# Shaping a minibinder for tubulin-specific chaperone A

The target is tubulin-specific chaperone A from Portuninae, or possibly one domain of it. Its site is mostly helical, with a hydrophobic stretch near the N-terminus beside a surface rich in charged side chains.

Target sequence: MSVWFVLLVEKILSSEASCTFPQLQPAKNMSETRLKQLRIKTGVLKRCCKELISYQKEAEQIQEKIKKMQDEGQEVYYIKKQDLLLQETQNVIPDCQKRFNSAFQDLKTLVDEDKSLEESEEYQAASASLQDTSSHVTA

Starting binder, 88 residues: SEEEKRKLVEEAKEMLAKVIAELAHDEIDLKEAAKRWDEVMKILKEKLSEEEYREFQKVIGYEPGRSPSVVLNLIRREIDARRKRRAQ

In silico complex, binder last:
Amino acid sequence: MSVWFVLLVEKILSSEASCTFPQLQPAKNMSETRLKQLRIKTGVLKRCCKELISYQKEAEQIQEKIKKMQDEGQEVYYIKKQDLLLQETQNVIPDCQKRFNSAFQDLKTLVDEDKSLEESEEYQAASASLQDTSSHVTA
Amino acid sequence: SEEEKRKLVEEAKEMLAKVIAELAHDEIDLKEAAKRWDEVMKILKEKLSEEEYREFQKVIGYEPGRSPSVVLNLIRREIDARRKRRAQ
Repeated sequence: MSVWFVLLVEKILSSEASCTFPQLQPAKNMSETRLKQLRIKTGVLKRCCKELISYQKEAEQIQEKIKKMQDEGQEVYYIKKQDLLLQETQNVIPDCQKRFNSAFQDLKTLVDEDKSLEESEEYQAASASLQDTSSHVTA
Repeated sequence: SEEEKRKLVEEAKEMLAKVIAELAHDEIDLKEAAKRWDEVMKILKEKLSEEEYREFQKVIGYEPGRSPSVVLNLIRREIDARRKRRAQ
């Protein structure tokens, strides 16, 4: 790992530490802190799901393209290049799945633990997102 | 000129750092990150000599021949792993 990368990662993690929760402080407005968490985790869930679906679709499209190229009798060289692209796409999917599953559980836990905010737009959006993405959860 | 190339390299480092930071904060997804990464590397490959381009890749720790999506996913995994260690 290069020096540039190590310094960059340390910088990113340092900025996150300064933005971490005031959980150890009795918040002046605990409801606003919870609403912010709902909003952020809903956004993360939606992006993780979109990413997972996008790579799954790309992998399927590449597989279909390979089959079509084989049926047309295209040269092996070009089919192998598509197969390498498929392998790269498939290598990303397990990580996308893990990130999505984690984002789903994080938001679900927050929604299930605190129903006091049921009337809020953030809670309703979070609940809708859980419902909309639940079919993509795996074990 | 040498000065113009030096400024380009520093700007590229800043742009790549921003891509990684936005990806790490879930502000963009992996496909968007890879697209932006490719755009920066393409400009560098066009403006730099082959030797200068390979030196830039070494500085940022980029392995030639890998797709940006694979490299960025590995970077994101490393960041996630370090976050988990900090939480412990």

All structures and outcomes here are computed, with no experiment behind them. Each trial mutates the best binder so far, called the template, and only improvements are carried forward.

## Trial 1

Q: Binder Val59 hydrogen-bonds through its backbone to target Ser2. Does arginine in place of Val59 hurt binding?

A: No, predicted binding is essentially unchanged. Arginine only grazes target Ser2 and Trp4, suggesting that the bond matters little.

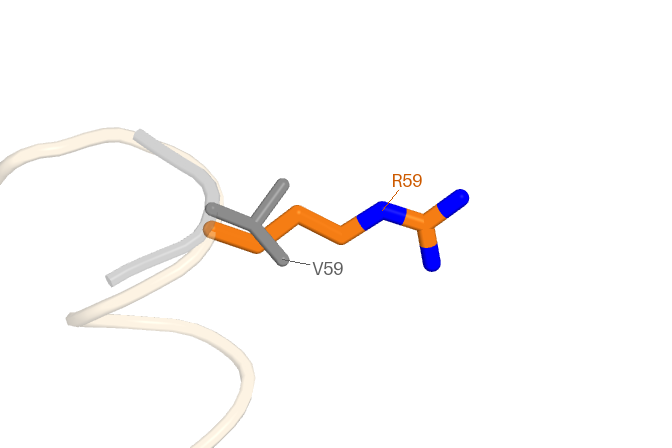
Arginine in place of Val59, old side chain gray and new orange; target residues, blue elsewhere, are too distant to draw. The close-ups each come from a single predicted structure, whose polar contacts are dashed; only those that persist from model to model count as bonds in the text.

## Trial 2

Q: Binder Ala21 touches target Ile12, while Leu30 meets target Glu51, Tyr55 and Val92. With threonine in place of Ala21 and lysine in place of Leu30, does the variant bind less well than the template?

A: Yes, less well in the prediction. No reliable placement emerges, so contacts cannot say which mutation is responsible.

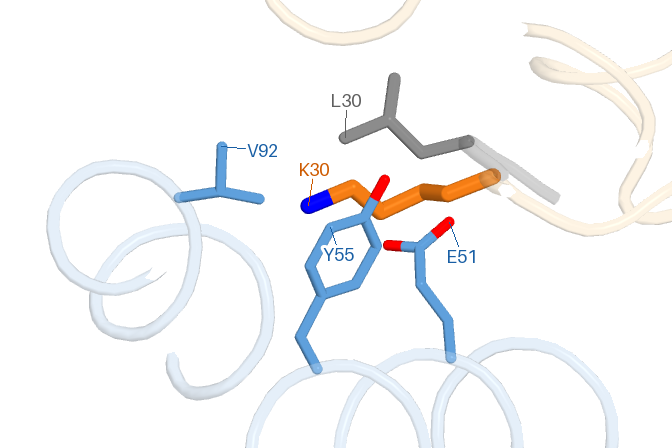
Lysine in place of Leu30, overlaid on the template's pose, with target Glu51, Tyr55 and Val92.

## Trial 3

Q: Arg82, in binder helix 4, rests against target Met1, Val9 and Leu13. Would valine in place of Arg82 make binding weaker or stronger?

A: Probably neither; the predictions are roughly equal. Valine still touches target Val9 and Leu13, so nonpolar contact may suffice here.

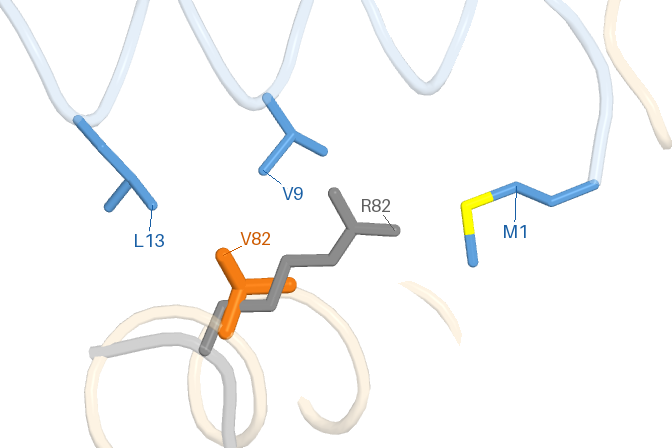
Valine in place of Arg82, with target Met1, Val9 and Leu13.

## Trial 4

Q: Asp29, in a binder loop, lies against target Glu51. Would glycine in place of Asp29 disrupt binding?

A: No, it enhances predicted binding and joins the template. Glycine only brushes target Arg47 and Glu51. Removing a negative charge beside that glutamate plausibly relieves repulsion.

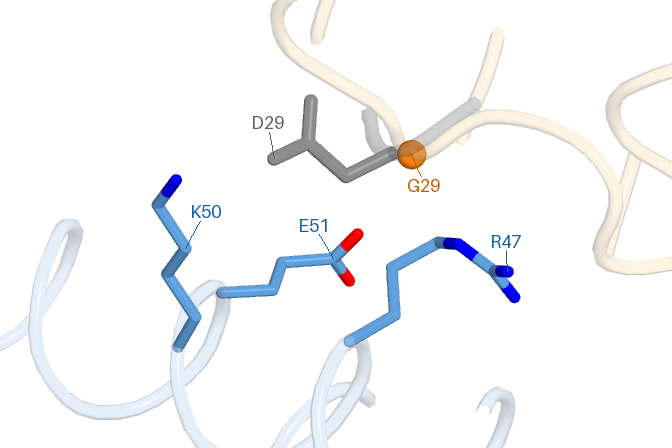
Glycine in place of Asp29, with target Arg47, Lys50 and Glu51.

## Trial 5

Q: Binder Leu23, in helix 1, has no steady partner, and Arg86 touches target Leu13. Do phenylalanine in place of Leu23 and lysine in place of Arg86 hurt binding?

A: No, they are predicted to help, and both are kept. Phenylalanine meets target Arg99, and lysine hydrogen-bonds to the backbone of target Leu13. Target Arg99 also trades its salt bridge with binder Asp26 for a hydrogen bond with binder Asn73. Aromatic rings pair well with arginine, but either mutation could explain the gain.

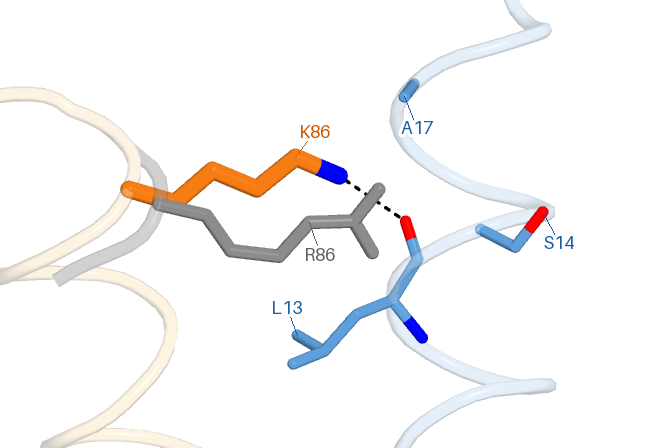
Lysine in place of Arg86, with target Leu13, Ser14 and Ala17.

## Trial 6

Q: Leu30, in binder helix 2, touches target Tyr55 and makes a backbone hydrogen bond to target Glu51. With histidine in place of Leu30, does the variant bind less well?

A: Yes, far less well, by prediction. Histidine retains the tyrosine contact but loses the bond, and binder Phe23 and Asp26 lose contacts too. In this template, the mutation seems to shift the surrounding interface.

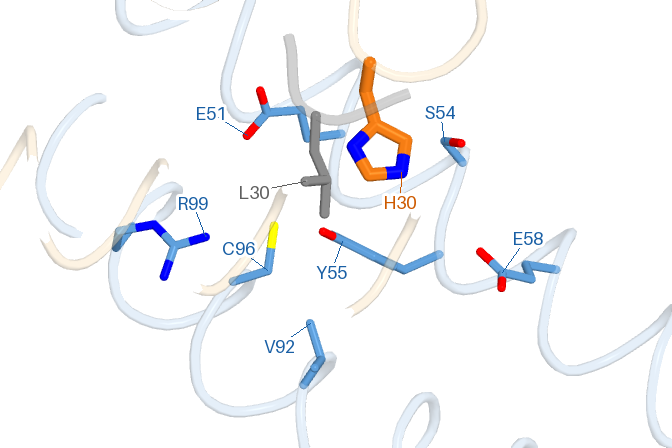
Histidine in place of Leu30, with target Glu51, Tyr55 and Arg99.

## Trial 7

Q: Binder Asn73 touches target Asp95 and hydrogen-bonds to target Arg99; Lys86 bonds to target Leu13. Would leucine in place of Asn73 and arginine in place of Lys86 make binding weaker or stronger?

A: Much weaker, the prediction suggests, with no dependable pose. Earlier templates tolerate Arg86, so losing asparagine's polar amide is the likelier cause.

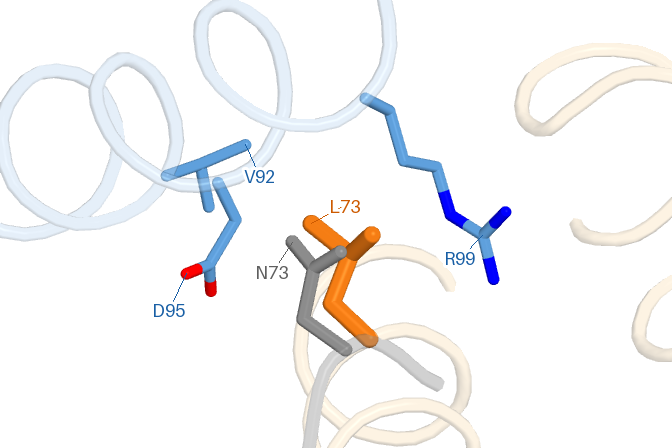
Leucine in place of Asn73, with target Val92, Asp95 and Arg99.

## Trial 8

Q: In binder helix 1, Ile20 touches target Trp4 and Leu8, and Ala21 touches target Ile12. Would threonine in place of Ile20 and arginine in place of Ala21 disrupt binding?

A: Yes, predicted binding suffers. Arginine still meets target Ile12, but threonine holds only target Leu8. Thinner hydrophobic cover may be responsible, though neither mutation is tested alone.

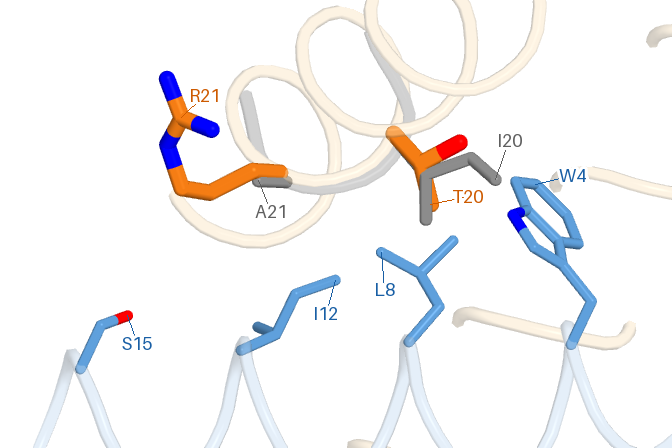
Threonine in place of Ile20 and arginine in place of Ala21, with target Trp4, Leu8 and Ile12.

## Trial 9

Q: Binder Ala17 touches target Leu8, and His25 hydrogen-bonds to target Glu16. Do isoleucine in place of Ala17 and glutamate in place of His25 hurt binding?

A: Yes, they hurt predicted binding badly, leaving the pose uncertain. Crowding by isoleucine and repulsion between glutamates are both plausible.

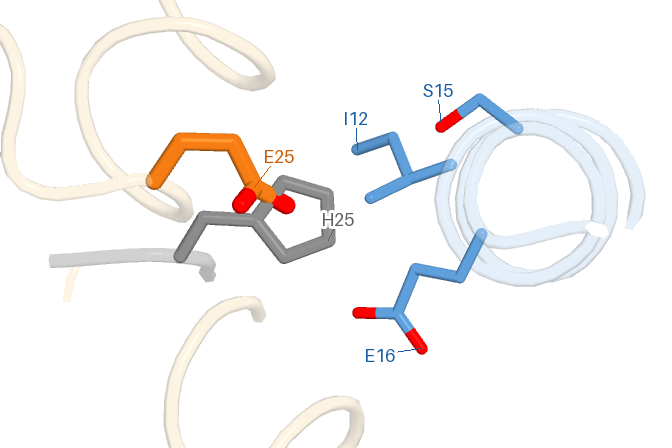
Glutamate in place of His25, with target Ile12, Ser15 and Glu16.

## Trial 10

Q: Ile60, in binder helix 3, leans on target Trp4. With threonine in place of Ile60, does the variant bind less well?

A: Yes, it is expected to bind far less well. It cannot be placed reliably; the smaller, polar threonine probably covers the tryptophan ring poorly.

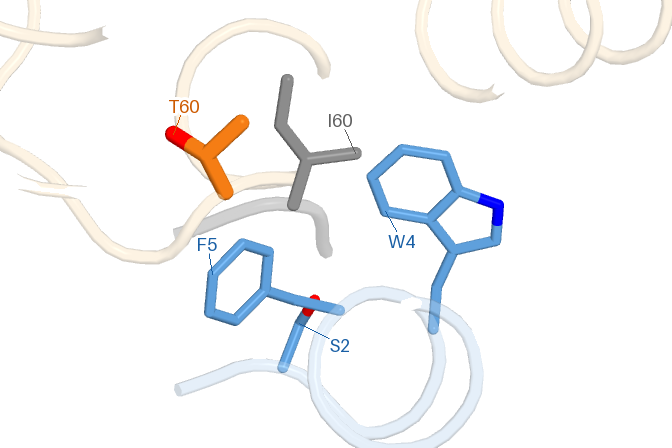
Threonine in place of Ile60, with target Ser2, Trp4 and Phe5.

## Trial 11

Q: Binder Asp26 contacts target Val44 and Arg47, while Asn73 contacts target Asp95 and Arg99. Would methionine in place of Asp26 and valine in place of Asn73 make binding weaker or stronger?

A: Far weaker, as modelled, with no clear pose. A nonpolar residue at binder position 73 again accompanies a loss, although methionine may contribute.

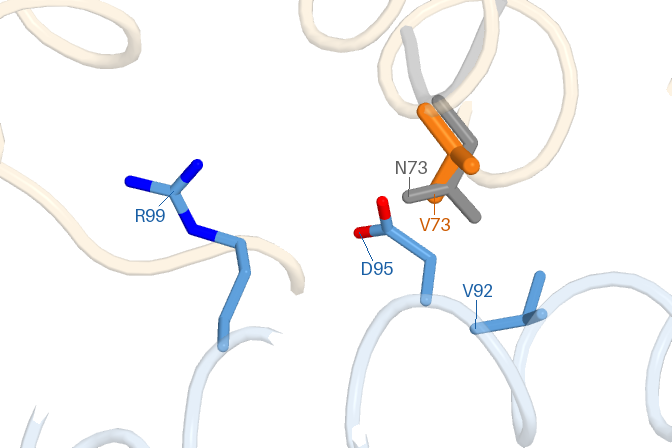
Valine in place of Asn73, with target Val92, Asp95 and Arg99.

## Trial 12

Q: Binder Leu30 contacts target Glu51 and Tyr55, while Ser69, in helix 4, skims target Tyr55 and Val92. Would histidine in place of Leu30 and arginine in place of Ser69 disrupt binding?

A: No, they greatly enhance predicted binding, and both enter the template. Arginine lies against target Tyr55, forms salt bridges with target Glu58 and Glu88, and hydrogen-bonds to target Thr89. Histidine keeps the backbone bond to target Glu51, hydrogen-bonds to target Tyr55 and touches target Arg99.

Histidine alone fares badly in trial 6, so arginine makes the difference, perhaps by anchoring the binder on this acidic patch. Whether arginine needs histidine is untested.

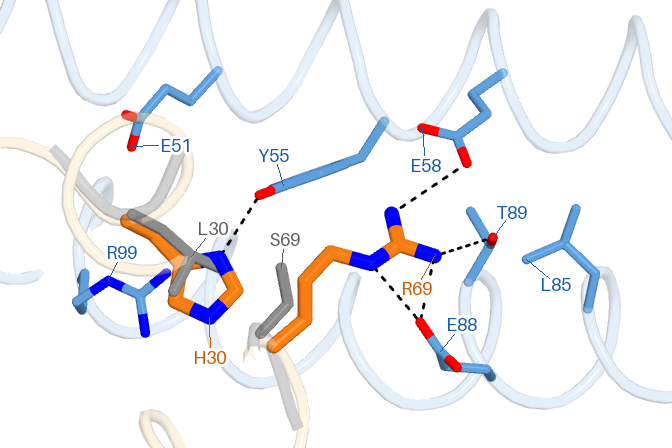
Histidine in place of Leu30 and arginine in place of Ser69, with target Glu51, Tyr55, Glu58 and Glu88.

## Trial 13

Q: Binder Val59 still bonds through its backbone to target Ser2. Does tryptophan in place of Val59 hurt binding?

A: No, computed binding is about the same, so valine stays. Tryptophan keeps the bond and adds contact with target Trp4, apparently to little effect.

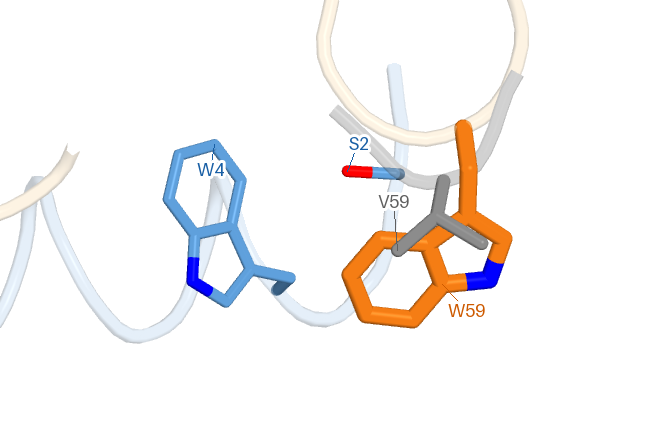
Tryptophan in place of Val59, with target Ser2 and Trp4.

## Trial 14

Q: Lys31, in binder helix 2, touches target Tyr55 and hydrogen-bonds to target Glu51 and Ser54. With tyrosine in place of Lys31, does the variant bind less well?

A: Yes, far less well in the model. Tyrosine touches the same residues without those bonds, and binder Ile20 slips from target Trp4 and Leu8. A flexible, positive side chain probably suits this acidic neighborhood better.

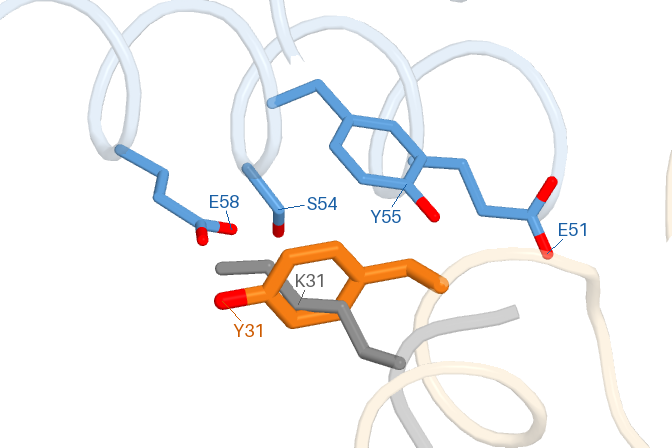
Tyrosine in place of Lys31, with target Glu51, Ser54 and Tyr55.

## Trial 15

Q: Binder Lys31 bonds to target Glu51 and Ser54, and Arg69 bridges target Glu58 and Glu88. Would tyrosine in place of both Lys31 and Arg69 make binding weaker or stronger?

A: Much weaker, by prediction, and the pose is unresolved. Tyr31 is already damaging alone, so the second mutation's cost is unclear.

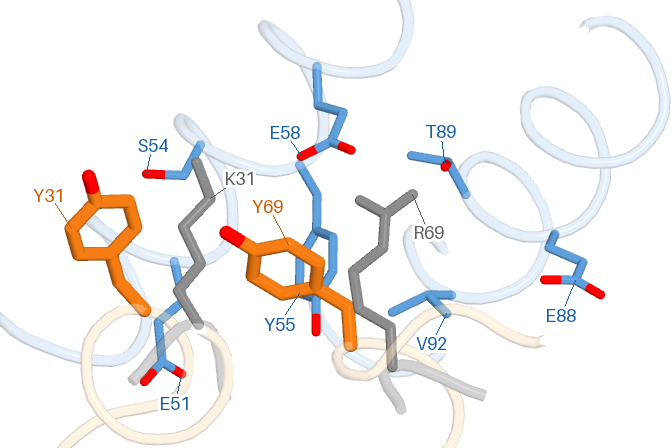
Tyrosine in place of Lys31 and Arg69, with target Glu51, Tyr55, Glu58 and Glu88.

## Trial 16

Q: Binder His30 bonds to target Glu51 and Tyr55, and Arg69 to target Glu58, Glu88 and Thr89. Would leucine in place of His30 and lysine in place of Arg69 disrupt binding?

A: Yes, predicted binding is severely disrupted, with no trustworthy placement. Lysine keeps the charge but may lack arginine's ability to span several partners. Losing histidine could also matter.

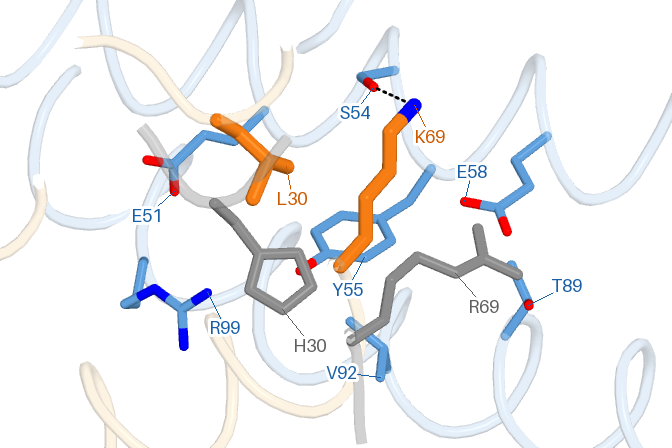
Leucine in place of His30 and lysine in place of Arg69, with target Tyr55, Glu58 and Thr89.

## Trial 17

Q: Ser67, in a binder loop, hydrogen-bonds to target Glu88. Does tyrosine in place of Ser67 hurt binding?

A: Yes, modelled binding falls sharply, and no convincing pose appears. Tyrosine also carries a hydroxyl, but is probably too long to make the same bond.

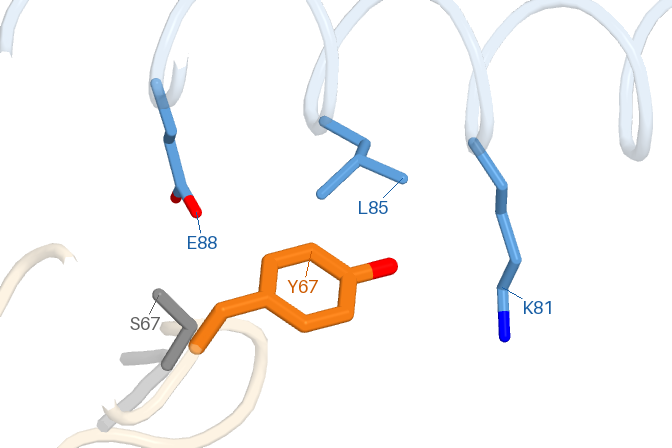
Tyrosine in place of Ser67, with target Lys81, Leu85 and Glu88.

## Trial 18

Q: Lys13, in binder helix 1, lies against target Trp4. With tryptophan in place of Lys13, does the variant bind less well?

A: Yes, far less well, as computed. Its placement is uncertain; a rigid ring may not fit where lysine can bend.

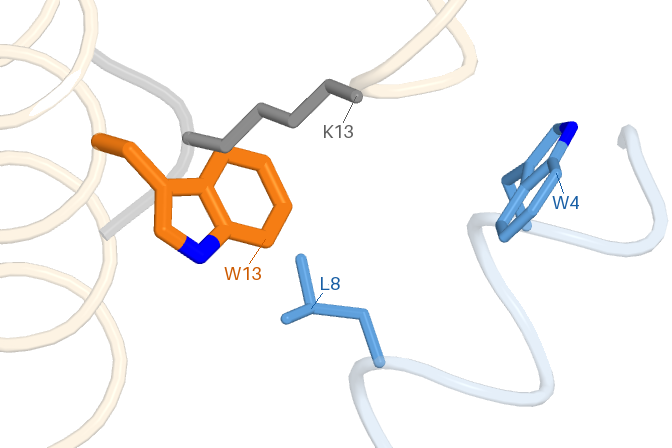
Tryptophan in place of Lys13, with target Trp4 and Leu8.

## Trial 19

Q: Binder Gly29 grazes target Arg47 and Glu51, and His30 contacts target Glu51, Tyr55 and Arg99. Would tyrosine in place of both Gly29 and His30 make binding weaker or stronger?

A: Far weaker is the prediction, without a settled pose. The larger rings may crowd this junction of loop and helix, though their effects cannot be separated.

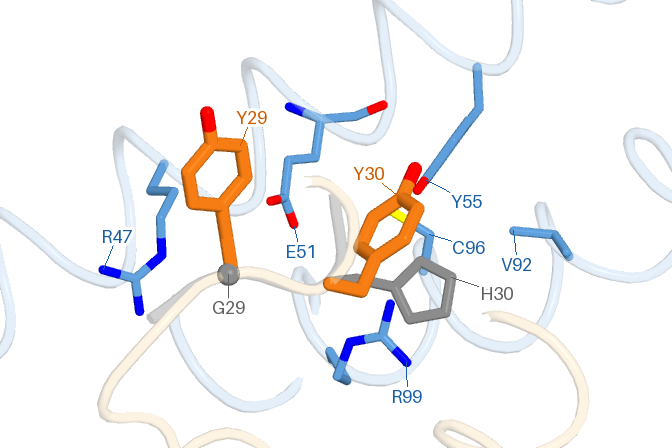
Tyrosine in place of Gly29 and His30, overlaid on the template's pose, with target Arg47, Glu51, Tyr55 and Arg99.

## What the target wants

The best design comes from trial 12 and is predicted to bind far better than the start. It carries Phe23, Gly29, His30, Arg69 and Lys86.

Final sequence: SEEEKRKLVEEAKEMLAKVIAEFAHDEIGHKEAAKRWDEVMKILKEKLSEEEYREFQKVIGYEPGRSPRVVLNLIRREIDARRKRKAQ

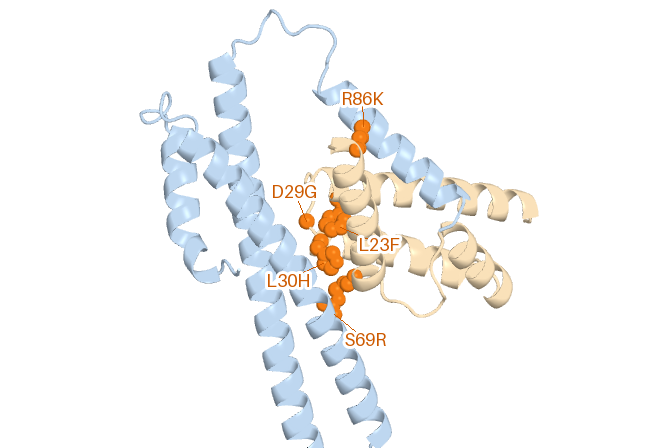
The final complex, target pale blue and binder pale orange, with changed side chains as orange spheres.

Against the acidic surface around target Tyr55, the predictions favor binder Arg69 together with His30, supported by a flexible, positive Lys31, a small, polar Ser67 and an uncharged Gly29. Near target Arg99, they favor designs with a polar Asn73 and an aromatic Phe23, though neither is tested alone. Around target Trp4, they favor hydrophobic cover from binder Ile60 and probably Ile20.

Binder positions 59 and 82 tolerate the changes tried. The predictions argue against bulky rings at binder positions 13, 31 and 67, an acid at 29, polar replacements for those isoleucines, and probably nonpolar residues at 73.